A binder for this site on serine acetyltransferase from Bacillota has to cover a surface made largely of loops, where valines and a phenylalanine lie among asparagines and lysines. The chemical problem is to bury the nonpolar groups without depriving their polar neighbours of partners.

Target sequence: MWNILGLLCGFSIGLNCFEKGLSISHIGTIVVNHEAKIGENCRLHVCTNIGTGSPKIGNNVYIGPGAKIFGKIQVADGTQIGANAVVNKDFLEVNRTIVGVPAHYVEK

Starting binder, 63 residues: SREERIRTLKILIYAYNDDRYYYYEIKNSVKLSLRTKRIILRIIRRDLYIVRRQIRSLIRKIQ

Co-folded model of the target and the binder:
Amino acid sequence: MWNILGLLCGFSIGLNCFEKGLSISHIGTIVVNHEAKIGENCRLHVCTNIGTGSPKIGNNVYIGPGAKIFGKIQVADGTQIGANAVVNKDFLEVNRTIVGVPAHYVEK
Amino acid sequence: SREERIRTLKILIYAYNDDRYYYYEIKNSVKLSLRTKRIILRIIRRDLYIVRRQIRSLIRKIQ
Repeated sequence: MWNILGLLCGFSIGLNCFEKGLSISHIGTIVVNHEAKIGENCRLHVCTNIGTGSPKIGNNVYIGPGAKIFGKIQVADGTQIGANAVVNKDFLEVNRTIVGVPAHYVEK
Repeated sequence: SREERIRTLKILIYAYNDDRYYYYEIKNSVKLSLRTKRIILRIIRRDLYIVRRQIRSLIRKIQ
């Protein structure tokens, strides 16, 4: 039995399925500007774009499908970024969820 | 605020332009299999559609 990730092939099996040089910035389904700093254990889904402005993303950040992250901003460790969210400012509270266009904290 | 909406709109336009650029890079690639191209292009097209709708929605709100 194949798993669903293997069937979707390439995009969700840990980026190196985009052949060599899945430079996230070059494949077009995940784009990461060379100025971006991304911490450990982050998970990037398809159609994400981490763009210009030298964004800094912490450790253990989940970046949902279609998320756009631009600017000289910081995203705290453990942040969960919802699908299609547009992150245009700092989110410094750890382990929180942000969603929306533009992104905002999900309150509980 | 209006300024935050304008900043957000600029981000979406950048992302839209990147999606278009990579769409044609993938479409014209001689290194990728046809299966890989079909999968990636379908995904990019969906994102283009979503981003375009987000742009249109923001333009209405800025007015």

The binder meets the target with two helices. Each mutant is made from the best design so far, the incumbent, and compared with it, and every substitution is in the binder. All structures and effects on binding are computed from a model of the complex rather than measured.

## Mutant 1: I11K and E25K

The predicted affinity of the I11K/E25K mutant comes out far behind the incumbent's. On helix 1, I11 rests against target F70, V86 and N88. K11 keeps only F70 and hydrogen-bonds to target T52, including its backbone, in an altered pose. Position 25 has no steady contact in either form, so a charge in place of a nonpolar anchor at position 11 is the likelier cause.

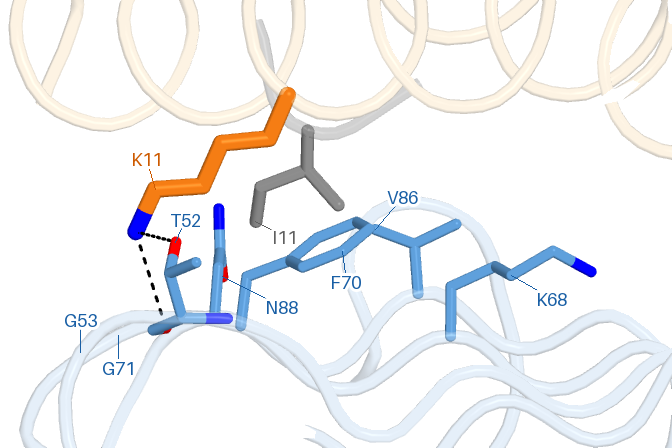
I11K near target T52, F70, V86 and N88, with the old side chain gray, the new one orange and target residues blue. In every panel, a dashed line is a polar contact in that particular model; the description keeps to bonds found in a majority of the models.

## Mutant 2: I44M

Of the incumbent and the I44M mutant, the better predicted binder is the incumbent. On helix 2, I44 only grazes target T29, whereas methionine settles against it. Binder A15 also reaches target F70, and binder D19 gains a hydrogen bond to N49 and a salt bridge with K68. These added contacts do not explain the decline.

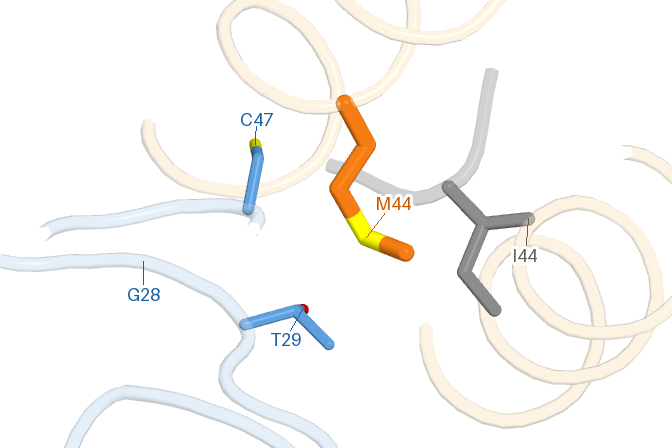
I44M with target G28, T29 and C47.

## Mutant 3: D18I and I40E

With D18I and I40E, modelled binding worsens. D18 on helix 1 hydrogen-bonds to target N49; isoleucine cannot, and leans on target V31 instead. I40 on helix 2 lies against target I27, while glutamate only brushes C9, I27, G28 and T29. Binder I44 gains target T29. Either the lost hydrogen bond or the carboxylate beside a largely nonpolar patch could be responsible.

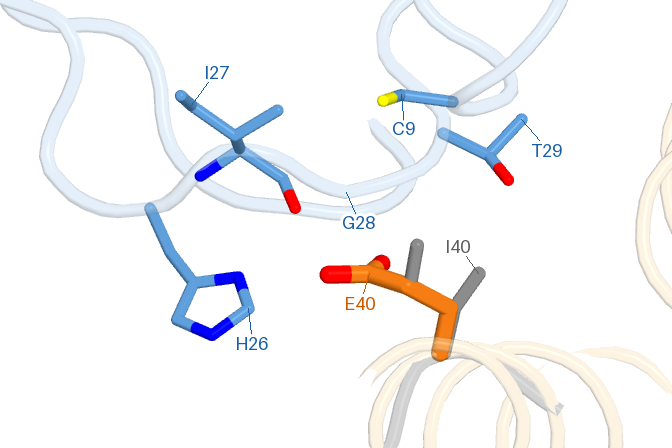
I40E near target C9, I27, G28 and T29, with the old binder laid onto the new pose.

## Mutant 4: I40L

Should I40L be adopted, the target is expected to be held about equally tightly. The contact moves from target I27 to G28, and binder I44 again meets target T29. Position 40 appears to tolerate either aliphatic shape, and the incumbent stays.

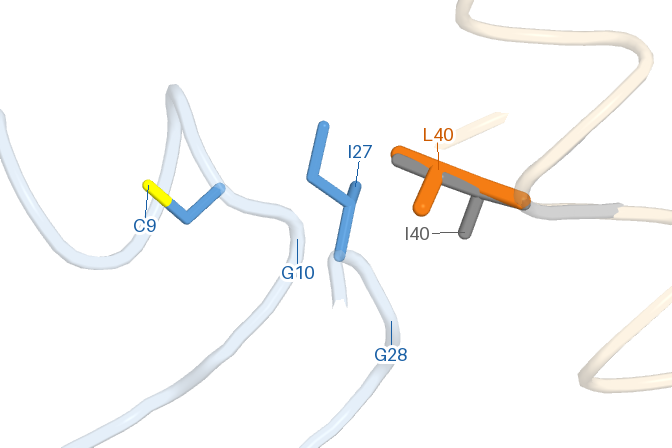
I40L near target I27 and G28, with the old binder laid onto the new pose.

## Mutant 5: I50G and Q54T

The predicted interface with I50G and Q54T is far poorer than the incumbent's. Both original helix 2 residues engage target N84, I50 by packing and Q54 by a hydrogen bond to its backbone. The mutant cannot be placed reliably. Glycine removes a side chain and tends to destabilize helices, and threonine has less reach than glutamine, so both may contribute.

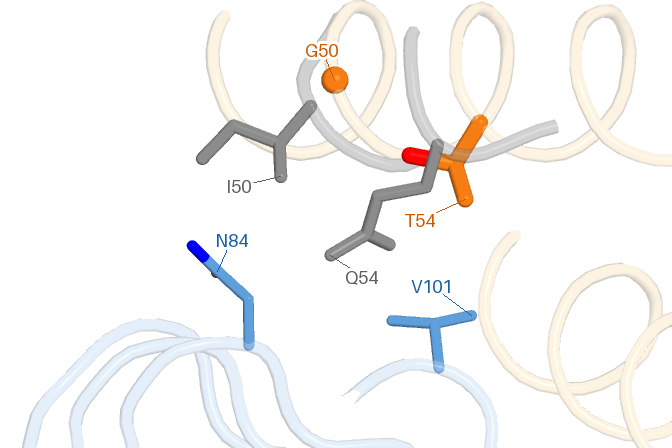
Q54T and I50G with target N84 and V101.

## Mutant 6: I43H

I43H is predicted to enhance affinity. On helix 2, histidine lies against target V46, as isoleucine does, and binder I44 picks up target T29. That extra contact also appears in mutants that bring no gain, so it is a weak explanation. A flat, partly polar ring may simply suit this spot better. I43H is carried forward in the new incumbent.

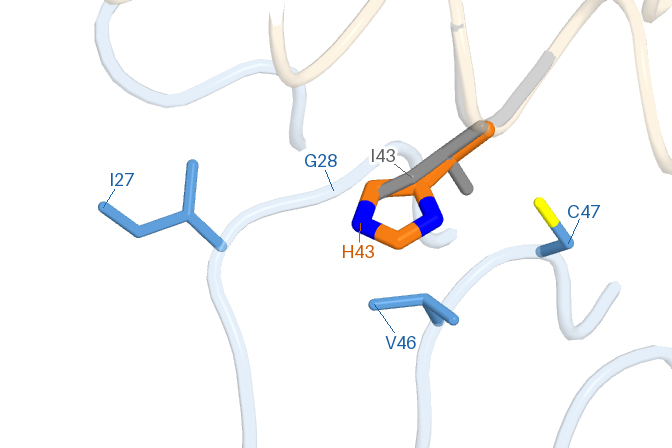
I43H near target G28, V46 and C47, with the old binder laid onto the new pose.

## Mutant 7: Q54T

Set against the new incumbent, the computed affinity of Q54T alone comes out behind. Q54 here touches target V101 as well as bonding to the N84 backbone. Threonine keeps V101, which binder T8 now also contacts, but loses the hydrogen bond, probably because it is too short.

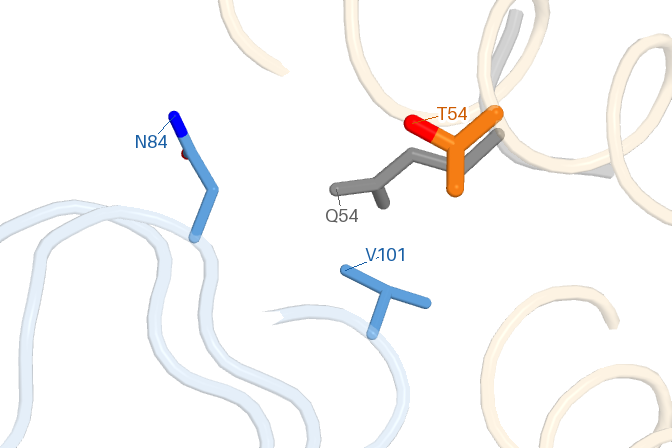
Q54T with target N84 and V101.

## Mutant 8: I11M

Between the I11M mutant and the incumbent, the prediction favors the incumbent by a wide margin. Methionine retains target F70 and N88 but loses V86, as lysine does in mutant 1. Hydrophobicity alone thus seems insufficient, and the compact, branched isoleucine may be what bridges all three.

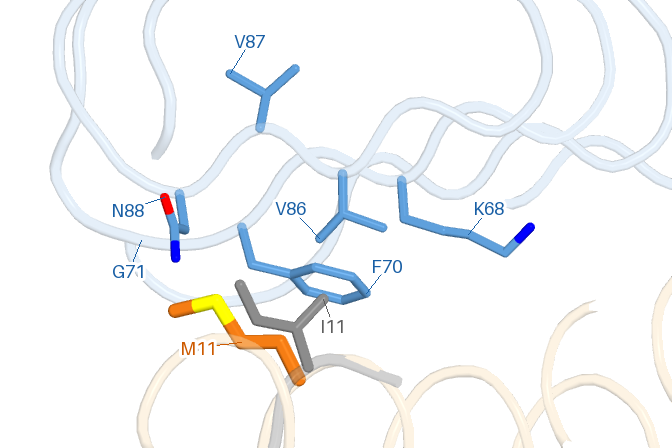
I11M among target F70, V86 and N88.

## Mutant 9: A15Y and D47I

For A15Y with D47I, predicted binding worsens sharply. A15 on helix 1 sits against target K68, while D47 on helix 2 forms a salt bridge with that lysine and touches target C47. No dependable pose emerges for the mutant. Tyrosine may crowd the lysine and isoleucine cannot pair with its charge, but the two effects are not separable.

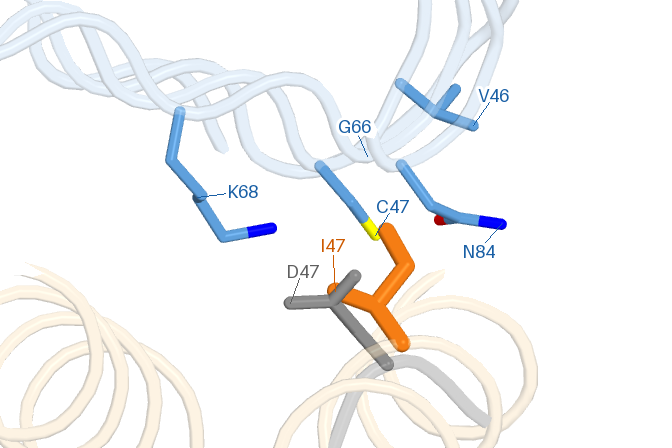
D47I near target C47 and K68, with the mutant laid onto the earlier design's pose.

## Mutant 10: L12M

If L12M is adopted, the target is predicted to be held more weakly. Both side chains rest on target V86 from helix 1, but binder Q54 loses its hydrogen bond to the target N84 backbone. A change in shape here may disturb the seating of the other helix.

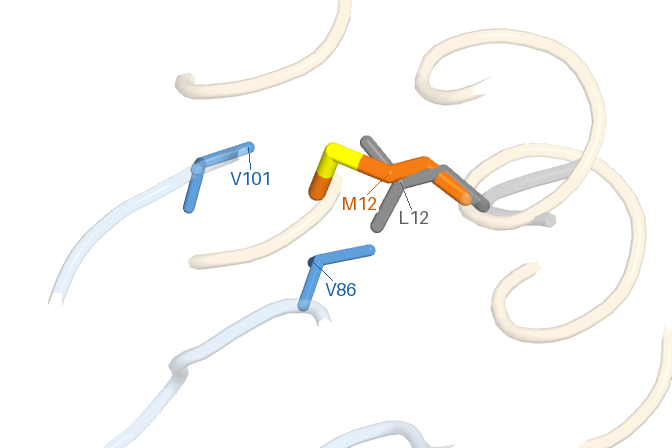
L12M with target V86 and V101.

## Mutant 11: L12I and E25D

The modelled interface with L12I and E25D is likely worse than the incumbent's. Isoleucine still meets target V86, and neither acid at position 25 contacts the target steadily. The contacts offer no explanation, although a preference for leucine's shape would fit both substitutions at position 12.

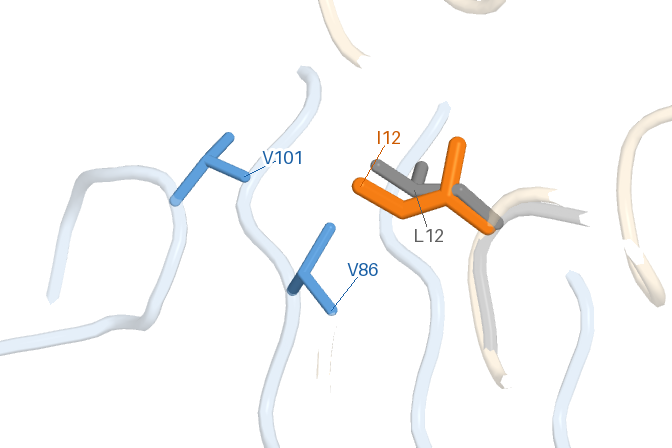
L12I with target V86 and V101.

## Mutant 12: E4D and T8F

Together, E4D and T8F appear in the model to diminish affinity greatly. Early in helix 1, E4 forms a salt bridge with target K89 and touches P102, while T8 contacts target V86 and P102 and hydrogen-bonds to N88. The mutant's placement is uncertain. Aspartate may fall short of the lysine, and phenylalanine is bulky and has no hydroxyl.

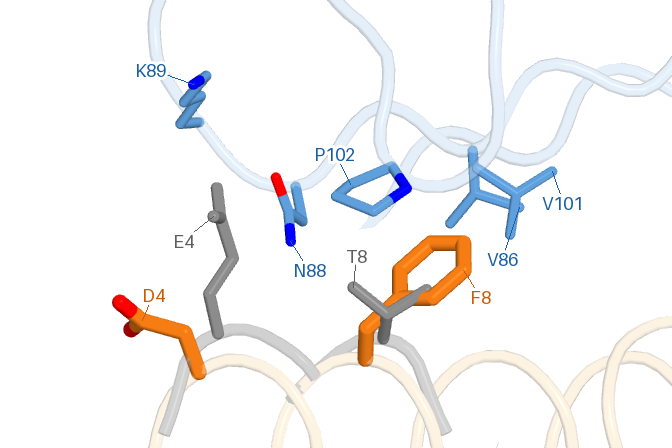
T8F and E4D near target V86, N88, K89 and P102, with the mutant laid onto the earlier design's pose.

## Mutant 13: Y14E and Y21F

The predicted affinity of the Y14E/Y21F mutant comes out ahead of the incumbent's. On helix 1, Y14 lies against target T52 and F70; glutamate preserves both contacts and adds a hydrogen bond to T52. Position 21 has no steady contact before or after, and binder Q54 loses its contact with target V101. The new hydrogen bond is a plausible source of the gain, though neither substitution is tested alone. Both join I43H in the incumbent.

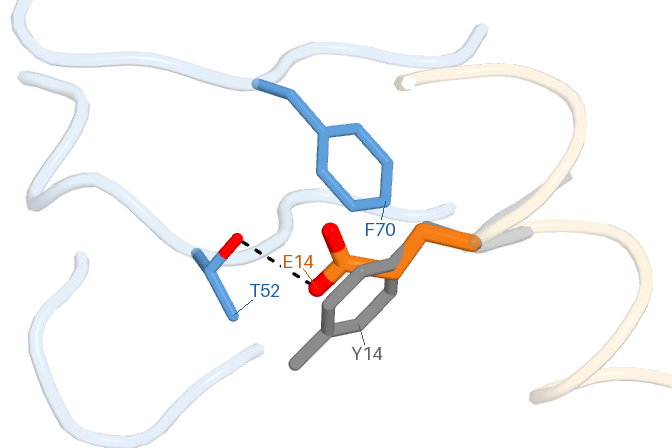
Y14E with target T52 and F70.

## Mutant 14: T8I

Of T8I and the incumbent, the incumbent is by far the better predicted binder. Isoleucine touches target V86, N88 and P102 but cannot hydrogen-bond to N88. Binder E4 also loses both its salt bridge with target K89 and its contact with P102, suggesting that the larger residue unseats this end of the helix.

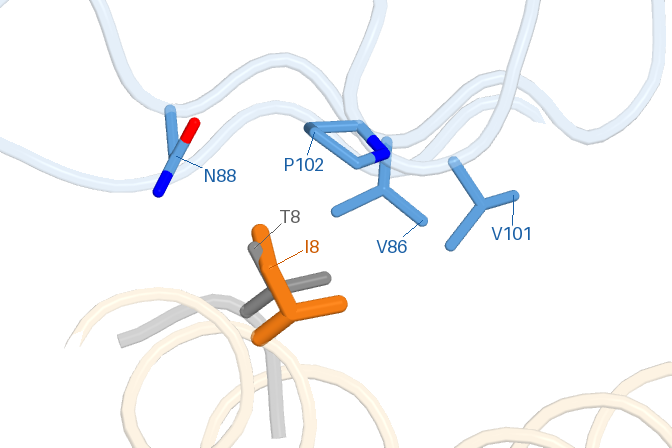
T8I among target V86, N88 and P102.

## Mutant 15: D18G and Q54M

With D18G and Q54M, computed binding worsens greatly. Glycine gives up the hydrogen bond to target N49 and makes no steady contact. Methionine lies against target N84 and V101 but lacks the backbone hydrogen bond. Each helix loses a polar anchor, and the added nonpolar contact apparently does not compensate.

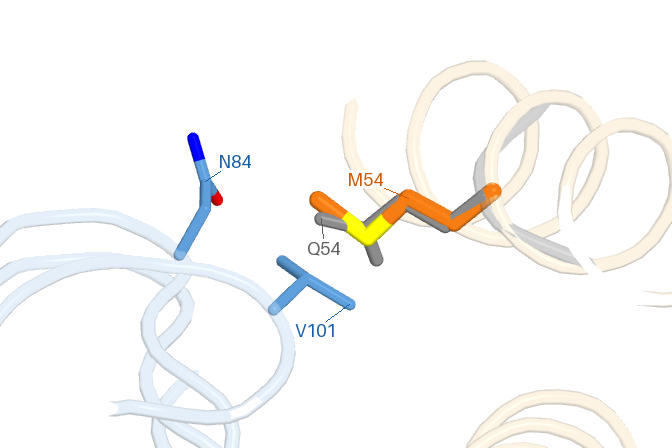
Q54M with target N84 and V101.

## Mutant 16: T8V

Should T8V be adopted, a weaker hold on the target is expected. Valine is close to threonine in shape and keeps target V86 and P102, yet the hydrogen bond to N88 disappears, along with the salt bridge from binder E4 to target K89. This points to the hydroxyl itself, with extra bulk perhaps accounting for the heavier penalty of T8I.

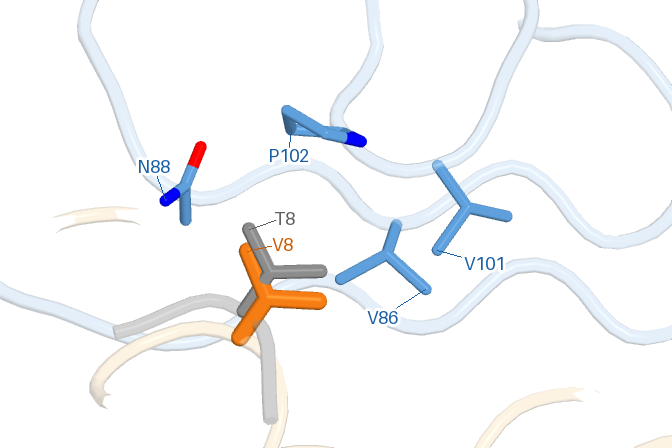
T8V among target V86, N88 and P102.

## Mutant 17: I39Y and D47K

The interface predicted for I39Y with D47K is much worse than the incumbent's. I39 on helix 2 has no steady target contact, whereas D47 touches target C47 and pairs with K68. The model finds no reliable arrangement for the mutant. Repulsion between the new lysine and target K68 is a reasonable inference, although I39Y cannot be excluded.

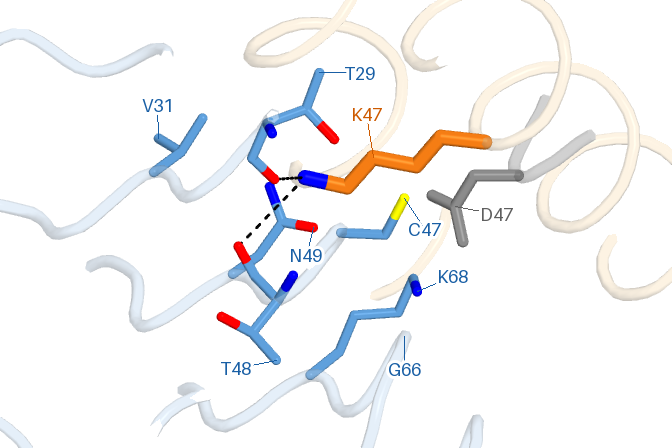
D47K near target C47, N49 and K68.

## Mutant 18: D18E

D18E seems, by prediction, to diminish affinity. Glutamate retains the hydrogen bond to target N49, and binder Q54 regains target V101, so no lost contact accounts for the result. The longer, more flexible side chain may make the same bond at greater cost.

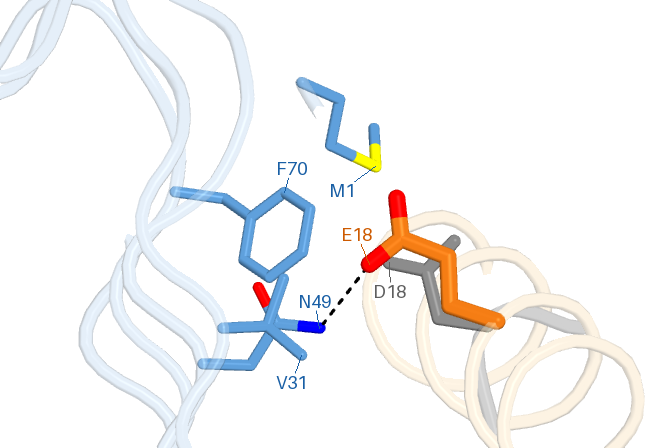
D18E near target V31, N49 and F70.

## The resulting design

The best design overall is mutant 13, which carries Y14E, Y21F and I43H. It is predicted to bind better than the starting design, with a confidently modelled interface.

Final sequence: SREERIRTLKILIEAYNDDRFYYYEIKNSVKLSLRTKRIILRHIRRDLYIVRRQIRSLIRKIQ

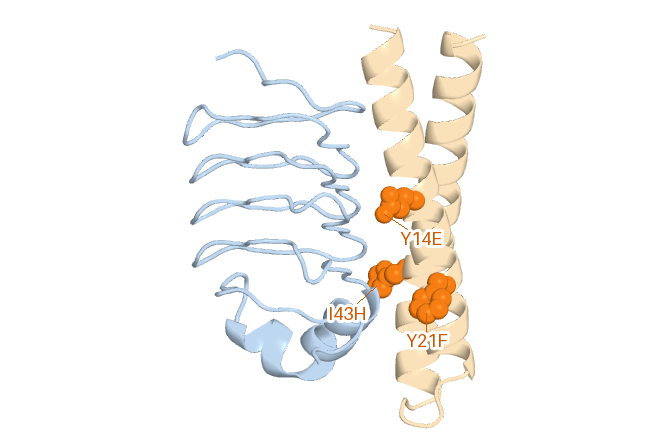
The whole final complex, with the target pale blue, the binder pale orange and side chains that differ from the start as orange spheres.

On helix 1, the predictions favor precisely shaped nonpolar residues: isoleucine at 11 across target F70, V86 and N88, and leucine at 12 on V86. Around them, they favor threonine at 8 for target N88 and aspartate at 18 for N49. Glutamate at 14 for target T52 is supported only together with Y21F, while the case for E4 beside target K89 and a small A15 beside K68 and F70 rests on contacts and double mutants.

On helix 2, they favor histidine at 43, which lies against target T29 in the final model, and glutamine at 54 for the N84 backbone. Isoleucine or leucine serves at 40. D47, paired with target K68, and I50, against N84, appear worth keeping, though each is changed only alongside another residue.

The predictions disfavor replacing these hydrogen-bonding or salt-bridging groups with nonpolar ones, adding bulk at 8, and placing lysine at 11 or 47. Even conservative changes, such as methionine at 11, 12 or 44 and glutamate at 18, lower the predicted affinity, so this target appears to select for side-chain length and shape as well as chemical class.